The target is a HEPN domain protein from Bacillota.

Target sequence: MDLASAEHLLNMHPTPMEVICYHCQQSAEKYLKSYLVLRGKNPPKTHDLDELCKLCSETHDGFGKVADHCSDLTAYGVQTRYPMGLTLEERDTSQALNGARAIREFILALAAELAG

Starting nanobody, numbered sequentially along the chain: QVQLQESGGGLVQPGGSLRLSCAASGLTFNKYIMGWFRQAPGKEREFVAMILIVLGRTDYADSVKGRFTISRDNGKNTVYLQMDSLKPEDTAVYYCAARNYLQKPPSGGREGLSWGQGTQVTVSS

In silico complex, binder last:
Amino acid sequence: MDLASAEHLLNMHPTPMEVICYHCQQSAEKYLKSYLVLRGKNPPKTHDLDELCKLCSETHDGFGKVADHCSDLTAYGVQTRYPMGLTLEERDTSQALNGARAIREFILALAAELAG
Amino acid sequence: QVQLQESGGGLVQPGGSLRLSCAASGLTFNKYIMGWFRQAPGKEREFVAMILIVLGRTDYADSVKGRFTISRDNGKNTVYLQMDSLKPEDTAVYYCAARNYLQKPPSGGREGLSWGQGTQVTVSS
């Protein structure tokens, strides 16, 4: 749902880059938390995807493949109204979408592996 | 606790260059936005430059664009401000600042920034 929303928003003008990046972060967060639940863990209430990724890696060695995406997506939640807030550019939306897609595909593959 | 230590200030002639350093400790470097502010005598502290450490994304005040460059060294937990084509108007105390972008501002009126002690830059003939 979050990732589909981000993909639809790309076609809007002006492009709502903060909203797109937010949905990408939320998608990744939900997939990582869902994986923790699938492995019998209680996911923490956090938006720090590095923390979630570290917890996921305790049960599977392959999370190094998405670790950089987790770091990038966590940063995209920075609000521009605070002192030294991030000003988003179009390349940030592309990077956020690519990262969210990679995390989704990785988690879905792991879930399929566990079902088999 | 976050600690920020500036260095590299000094006296330089107009048109000259300086490189400021800010070493950070007590933090997870990639979780921070770091930057520089400056305060001239009798004026309010003003934004100069910032870098979002994990992405390397920078931004600058209009008054310094094209003359100043902020950069980082993740291995040393340090940010730099390369200041070129210096003008007398750049004379100020330069402060390093850091903000954890994951933390909400504390209640009770804090801005959420950690500050260094400042380093003096003087541009004079």

All structures and effects described here are predicted rather than measured, and may not reflect real binding.

## Trial 1: Position 35

In the Gly35Pro variant, predicted recognition of the target is about equal to that of the starting design, which remains the baseline. The CDR1 glycine grazes target Met84, whereas proline makes no lasting contact. The pose shifts, and Met84 trades binder Phe37, Phe47 and Met50 for binder Tyr101.

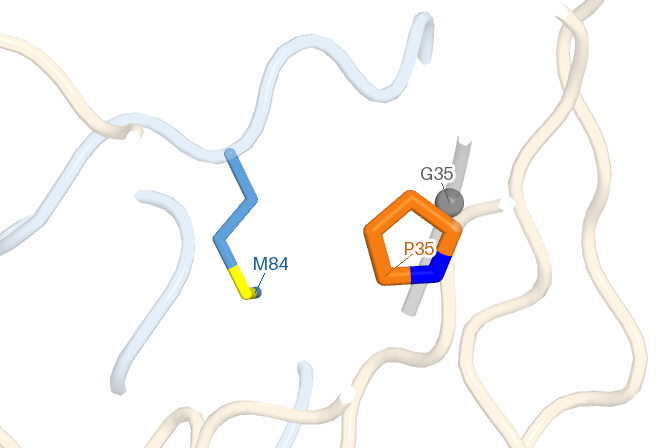
Gly35Pro beside target Met84, with the old residue gray, the new one orange and the target blue. Dashes in these pictures mark polar contacts in a single prediction; a bond that most other predictions lack is treated as absent in the text.

## Trial 2: CDR2 and position 101

Computationally, the binder carrying Leu55Ala+Arg57Gln+Asp59Ser+Tyr101Arg binds far less favorably than the baseline and cannot be placed reliably. In the baseline, binder Leu55 rests on target Asp72, Ala75 and Tyr76, Arg57 forms salt bridges with target Glu89 and Asp92, and Tyr101 covers target Thr74, Ala75 and Val78. The set probably sacrifices both packing and charge pairing, and is dropped.

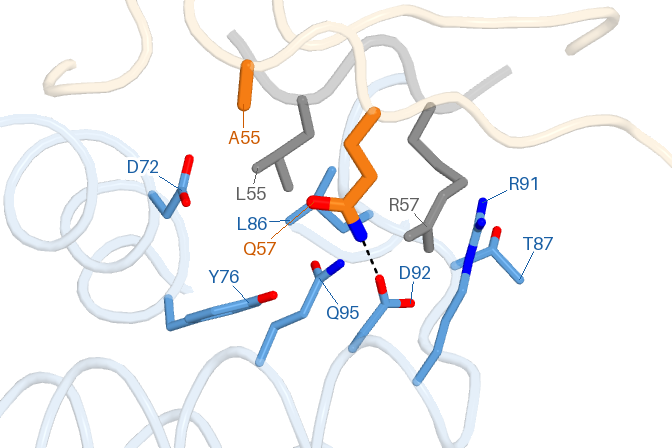
Arg57Gln and Leu55Ala near target Asp72, Tyr76, Leu86 and Asp92.

## Trial 3: Position 53 and CDR3

Ile53Val+Arg99Lys+Asn100His+Arg110Leu impairs predicted binding and leaves the pose uncertain, so the baseline stands. Of the replaced residues, only Arg99 has steady contacts, lying against target Tyr82 and hydrogen bonding to the backbone of target Pro83. Lysine keeps the charge but lacks arginine's broad hydrogen-bonding head, a plausible cause that this trial does not isolate.

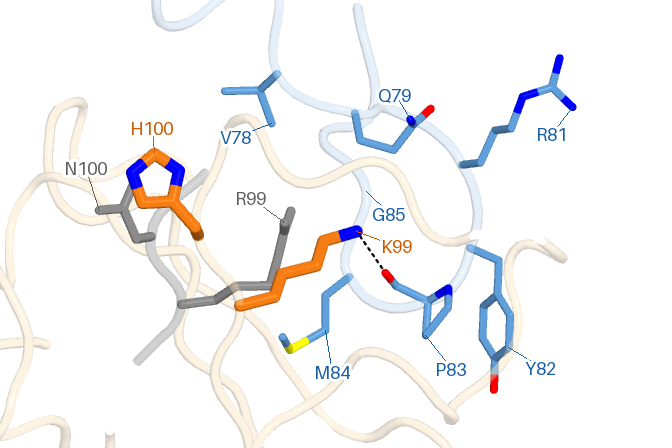
Arg99Lys and Asn100His near target Arg81, Tyr82 and Pro83.

## Trial 4: All three CDRs

Calculations indicate that Ile33Tyr+Leu55Met+Arg57Ser+Ala97Asn strongly disfavors complex formation, and the set is discarded. No dependable pose emerges. Binder Ile33 and Ala97 both contact target Met84 in the baseline, and larger, more polar replacements may suit that methionine poorly. Serine also cannot make the salt bridges of binder Arg57.

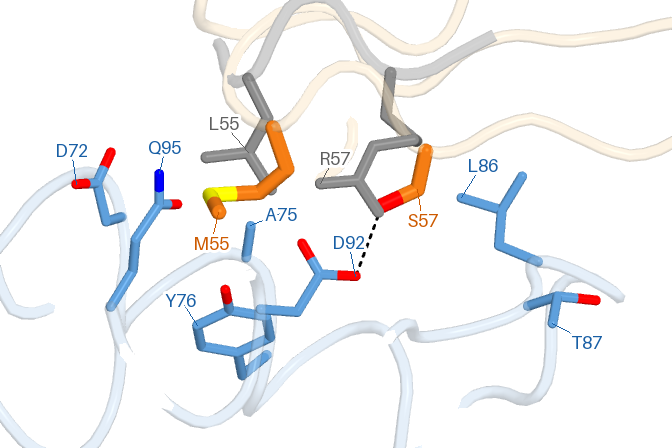
Leu55Met and Arg57Ser near target Asp72, Tyr76, Leu86 and Asp92.

## Trial 5: Position 101

Following Tyr101Phe, the binder is predicted to bind more strongly, and this variant becomes the baseline. The CDR3 ring stays against target Thr74 and Ala75, although it no longer reaches Val78. No new contact explains the gain, but this largely nonpolar patch may prefer a ring without a hydroxyl.

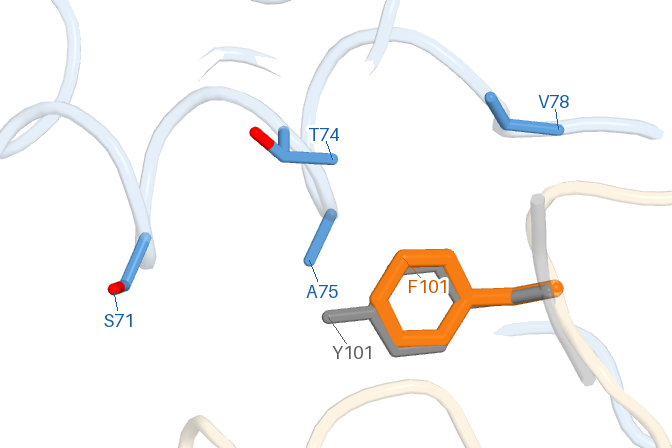
Tyr101Phe beside target Thr74, Ala75 and Val78.

## Trial 6: Across CDR3

Carrying Ala97Met+Ala98Ile+Phe101Ile+Leu113Tyr, the modelled complex appears less stable than the baseline, which is retained. Binder Met97 and Tyr113 both lie against target Met84, while Ile101 keeps target Ala75 and exchanges Thr74 for Val78. Binder Arg110 loses its packing with target Pro83. That loss, or removal of the ring at position 101, may outweigh the added contacts.

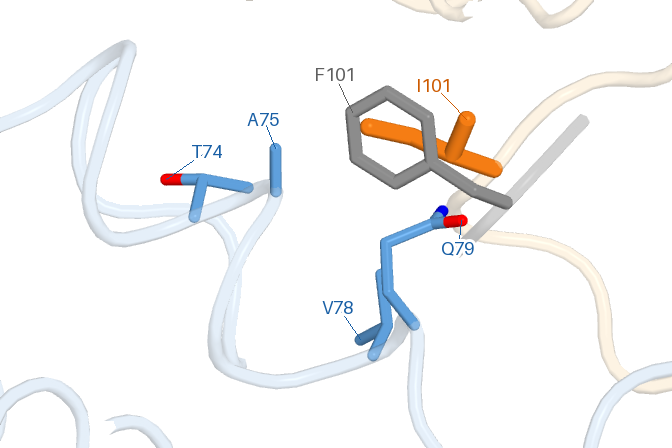
Phe101Ile beside target Thr74, Ala75 and Val78.

## Trial 7: Position 57

In the Arg57Phe variant, predicted recognition is far poorer, with no trustworthy pose, so arginine stays. Binder Arg57 lies along target Leu86 and Glu89 and pairs its charge with Glu89 and Asp92, despite nearby target Arg91. Phenylalanine offers nonpolar surface but no salt bridges, suggesting that packing alone is insufficient here.

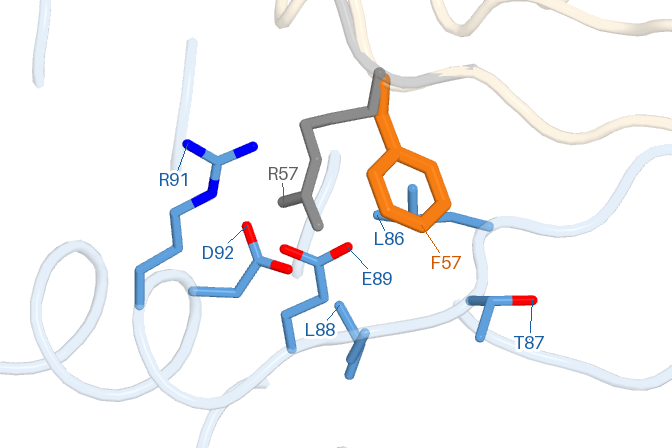
Arg57Phe overlaid on the baseline pose, near target Leu86, Glu89, Arg91 and Asp92.

## Trial 8: CDR2 and position 105

Computationally, the binder carrying Leu52Phe+Leu55Ile+Asp59Tyr+Pro105Glu compares very unfavorably with the baseline and is set aside. Its placement is unresolved, so only the old contacts offer clues. Branching near the backbone at binder position 55 may spoil the fit against the target helix, and glutamate puts a charge where binder Pro105 meets target Tyr82.

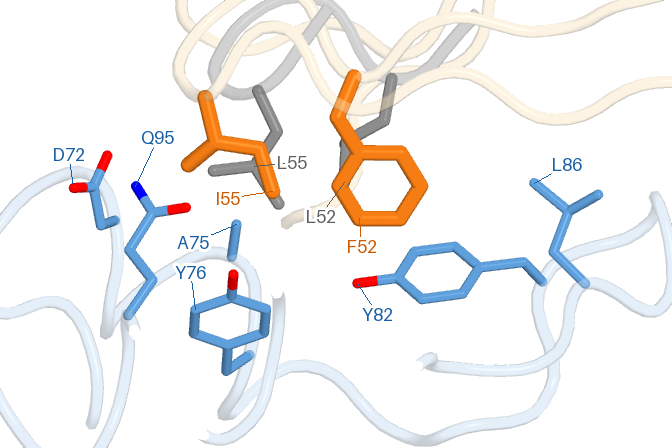
Leu55Ile and Leu52Phe near target Asp72, Ala75, Tyr76 and Leu86.

## Trial 9: Position 33 and CDR3

Ile33Leu+Phe101Trp+Gly108Tyr+Leu113Val severely impairs predicted binding and is not kept. In the baseline, binder Ile33 contacts target Met84, Phe101 covers target Thr74 and Ala75, and Gly108 brushes target Pro83. The bulkier aromatics might crowd these sites, but the variant's pose is too uncertain to tell.

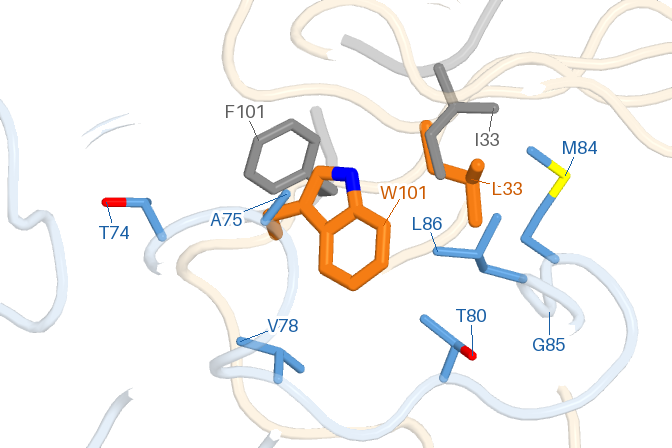
Phe101Trp and Ile33Leu near target Thr74, Ala75 and Met84.

## Trial 10: Position 52 and CDR3

Calculations indicate that Leu52Trp+Ser107Asn+Gly109Asp+Arg110Leu favors complex formation, and all four mutations enter the baseline. Where binder Leu52 only skims the surface, tryptophan settles against target Ala75, Gly85 and Leu86. Binder Asp109 takes up packing with target Pro83 as position 110 loosens, while Asn107 has no consistent partner. Filling the space between the target's helix and loop may explain the gain, though tryptophan is not tested alone.

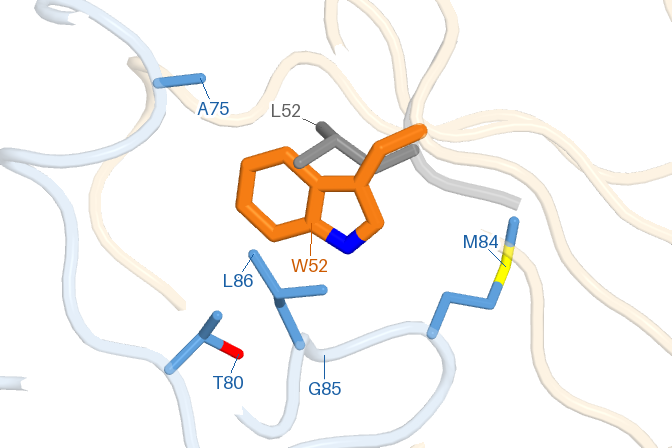
Leu52Trp beside target Ala75, Gly85 and Leu86.

## Trial 11: Four CDR3 positions

Carrying Ala97Glu+Ala98Pro+Leu102Ile+Leu110Gly, the modelled complex appears much less stable, and the baseline is unchanged. The binder finds no clear orientation. Glutamate may bring charge too near target Met84, proline and glycine may reshape CDR3, and isoleucine may disturb the fit of binder position 102 against target Asp48 and Thr74.

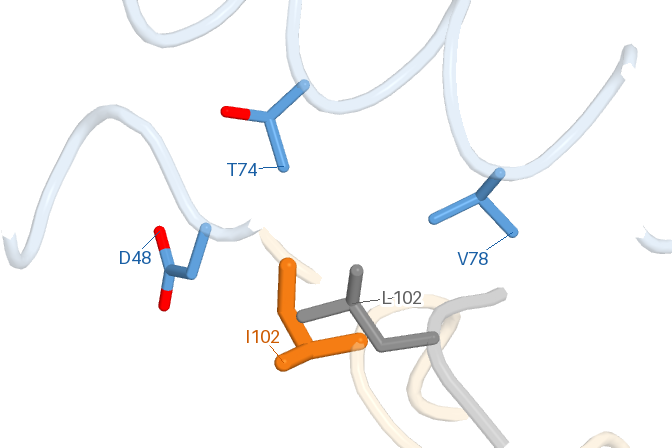
Leu102Ile beside target Asp48, Thr74 and Val78.

## Trial 12: Position 105

Following Pro105Ile, the binder is expected to bind more strongly, and the mutation joins the baseline. The side chain's contact moves from target Tyr82 to Pro83. Binder Arg99 gains packing with target Thr80 and a hydrogen bond to the Arg81 backbone, and binder Gly108 forms a backbone-to-backbone hydrogen bond with target Tyr82, although binder Leu102 leaves target Thr74. Replacing the rigid proline may let CDR3 follow the target loop more closely.

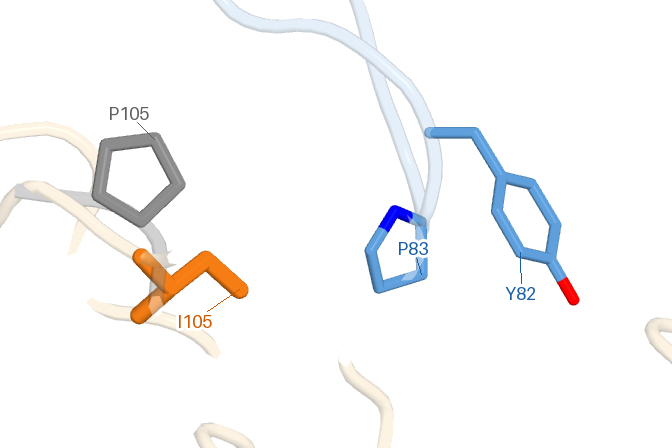
Pro105Ile beside target Tyr82 and Pro83.

## Trial 13: Position 54

In the Val54Arg variant, predicted recognition is far poorer than in the baseline, so valine stays. Arginine keeps the contact with target Ser71 and adds salt bridges to Asp68 and Asp72. However, binder Trp52 and Arg99 both lose target Thr80, and binder Gly108 loses its hydrogen bond. The new charge pairs apparently do not repay a looser hold on the loop.

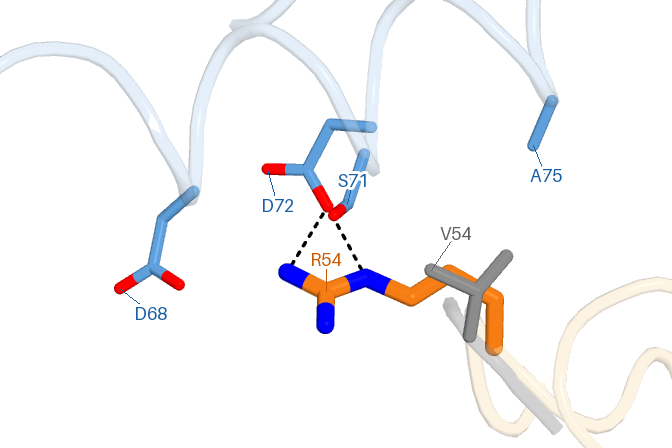
Val54Arg beside target Asp68, Ser71 and Asp72.

## Trial 14: Charge at position 57

Computationally, the binder carrying Arg57Glu binds much less favorably than the baseline and is rejected. Contact with target Leu86 persists, but the salt bridge switches from target Asp92 to Arg91, leaving glutamate close to the like charge of Asp92. With target Glu89 also nearby, this patch seems to prefer a positive partner.

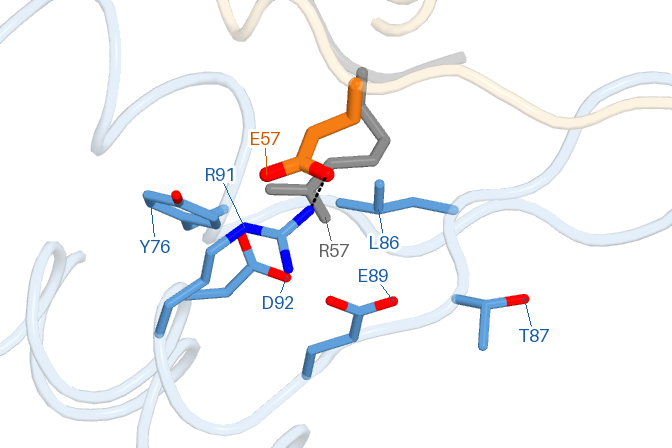
Arg57Glu near target Leu86, Glu89, Arg91 and Asp92.

## Trial 15: Position 99

Arg99Ala greatly impairs predicted binding and is not adopted. Alanine only grazes target Met84, giving up arginine's packing with Thr80 and its hydrogen bonds to the Arg81 and Pro83 backbone. Neighboring contacts rearrange, including a new hydrogen bond from the binder's Phe101 backbone to target Tyr82, but apparently cannot replace this anchor.

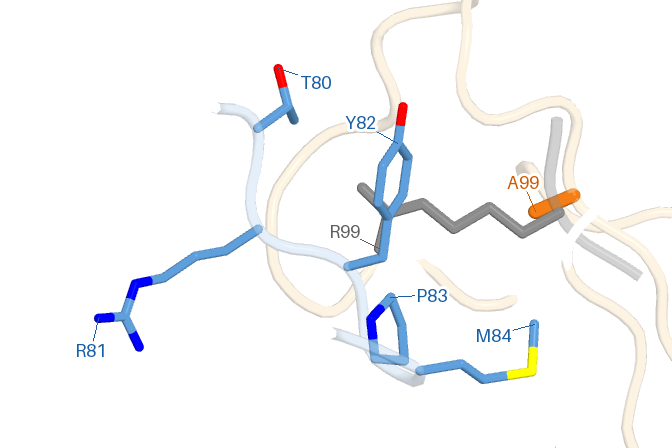
Arg99Ala beside target Thr80, Arg81, Pro83 and Met84.

## Trial 16: Polarity at position 101

Calculations indicate that Phe101Asn strongly disfavors complex formation, so phenylalanine remains. In this baseline the ring covers target Thr74, Ala75 and Val78, while the small, polar asparagine scarcely reaches the latter two. Hydrogen bonds from binder Arg99 to target Arg81 and from binder Gly108 to target Tyr82 also vanish, suggesting that the ring helps position CDR3.

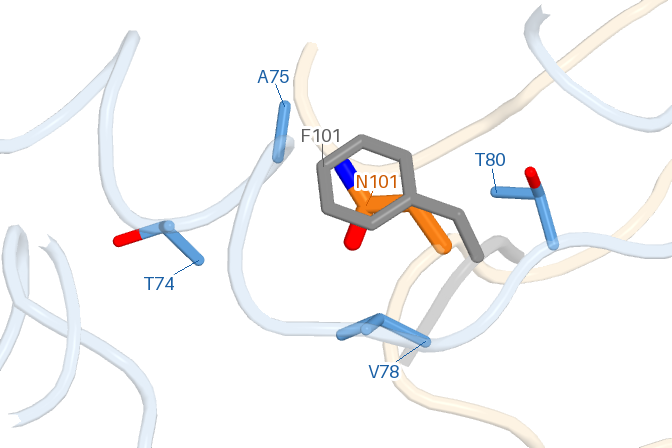
Phe101Asn beside target Thr74, Ala75 and Val78.

## What the predictions favor

The best design carries Leu52Trp+Tyr101Phe+Pro105Ile+Ser107Asn+Gly109Asp+Arg110Leu. It is predicted to bind far better than the starting nanobody, with moderate confidence in its interface.

Final sequence: QVQLQESGGGLVQPGGSLRLSCAASGLTFNKYIMGWFRQAPGKEREFVAMIWIVLGRTDYADSVKGRFTISRDNGKNTVYLQMDSLKPEDTAVYYCAARNFLQKIPNGDLEGLSWGQGTQVTVSS

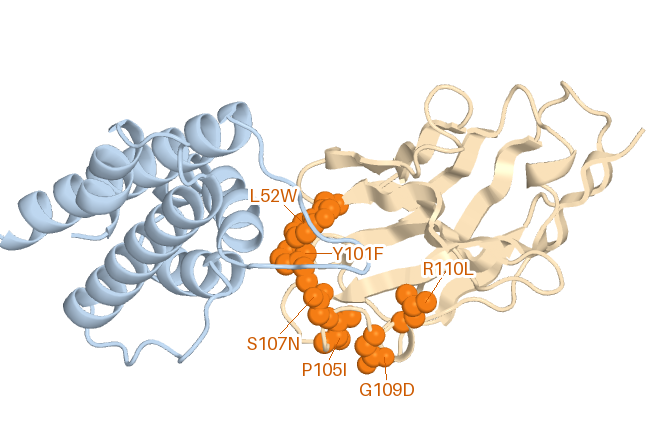
The final complex, with the target pale blue, the binder pale orange and mutated side chains as orange spheres.

The predictions favor a binder that grips the target loop from Thr80 to Leu86 while covering the adjacent helix. Binder Arg99 and Gly108 hydrogen bond to the loop's backbone, with isoleucine preferred over proline at position 105. Nonpolar binder residues Ile33, Phe37, Met50 and Leu113 surround target Met84. At binder position 101, phenylalanine is favored over tyrosine and especially asparagine. Binder Trp52 and Leu55 span helix and loop, although their support comes only from combined mutations. Binder position 57 does best as arginine, facing target Asp92.

The predictions argue against removing or reversing the charge at binder position 57, truncating Arg99, placing a small polar residue at 101, or exchanging Val54 for arginine. Extra salt bridges appear to be a poor trade when they cost contacts with the target loop.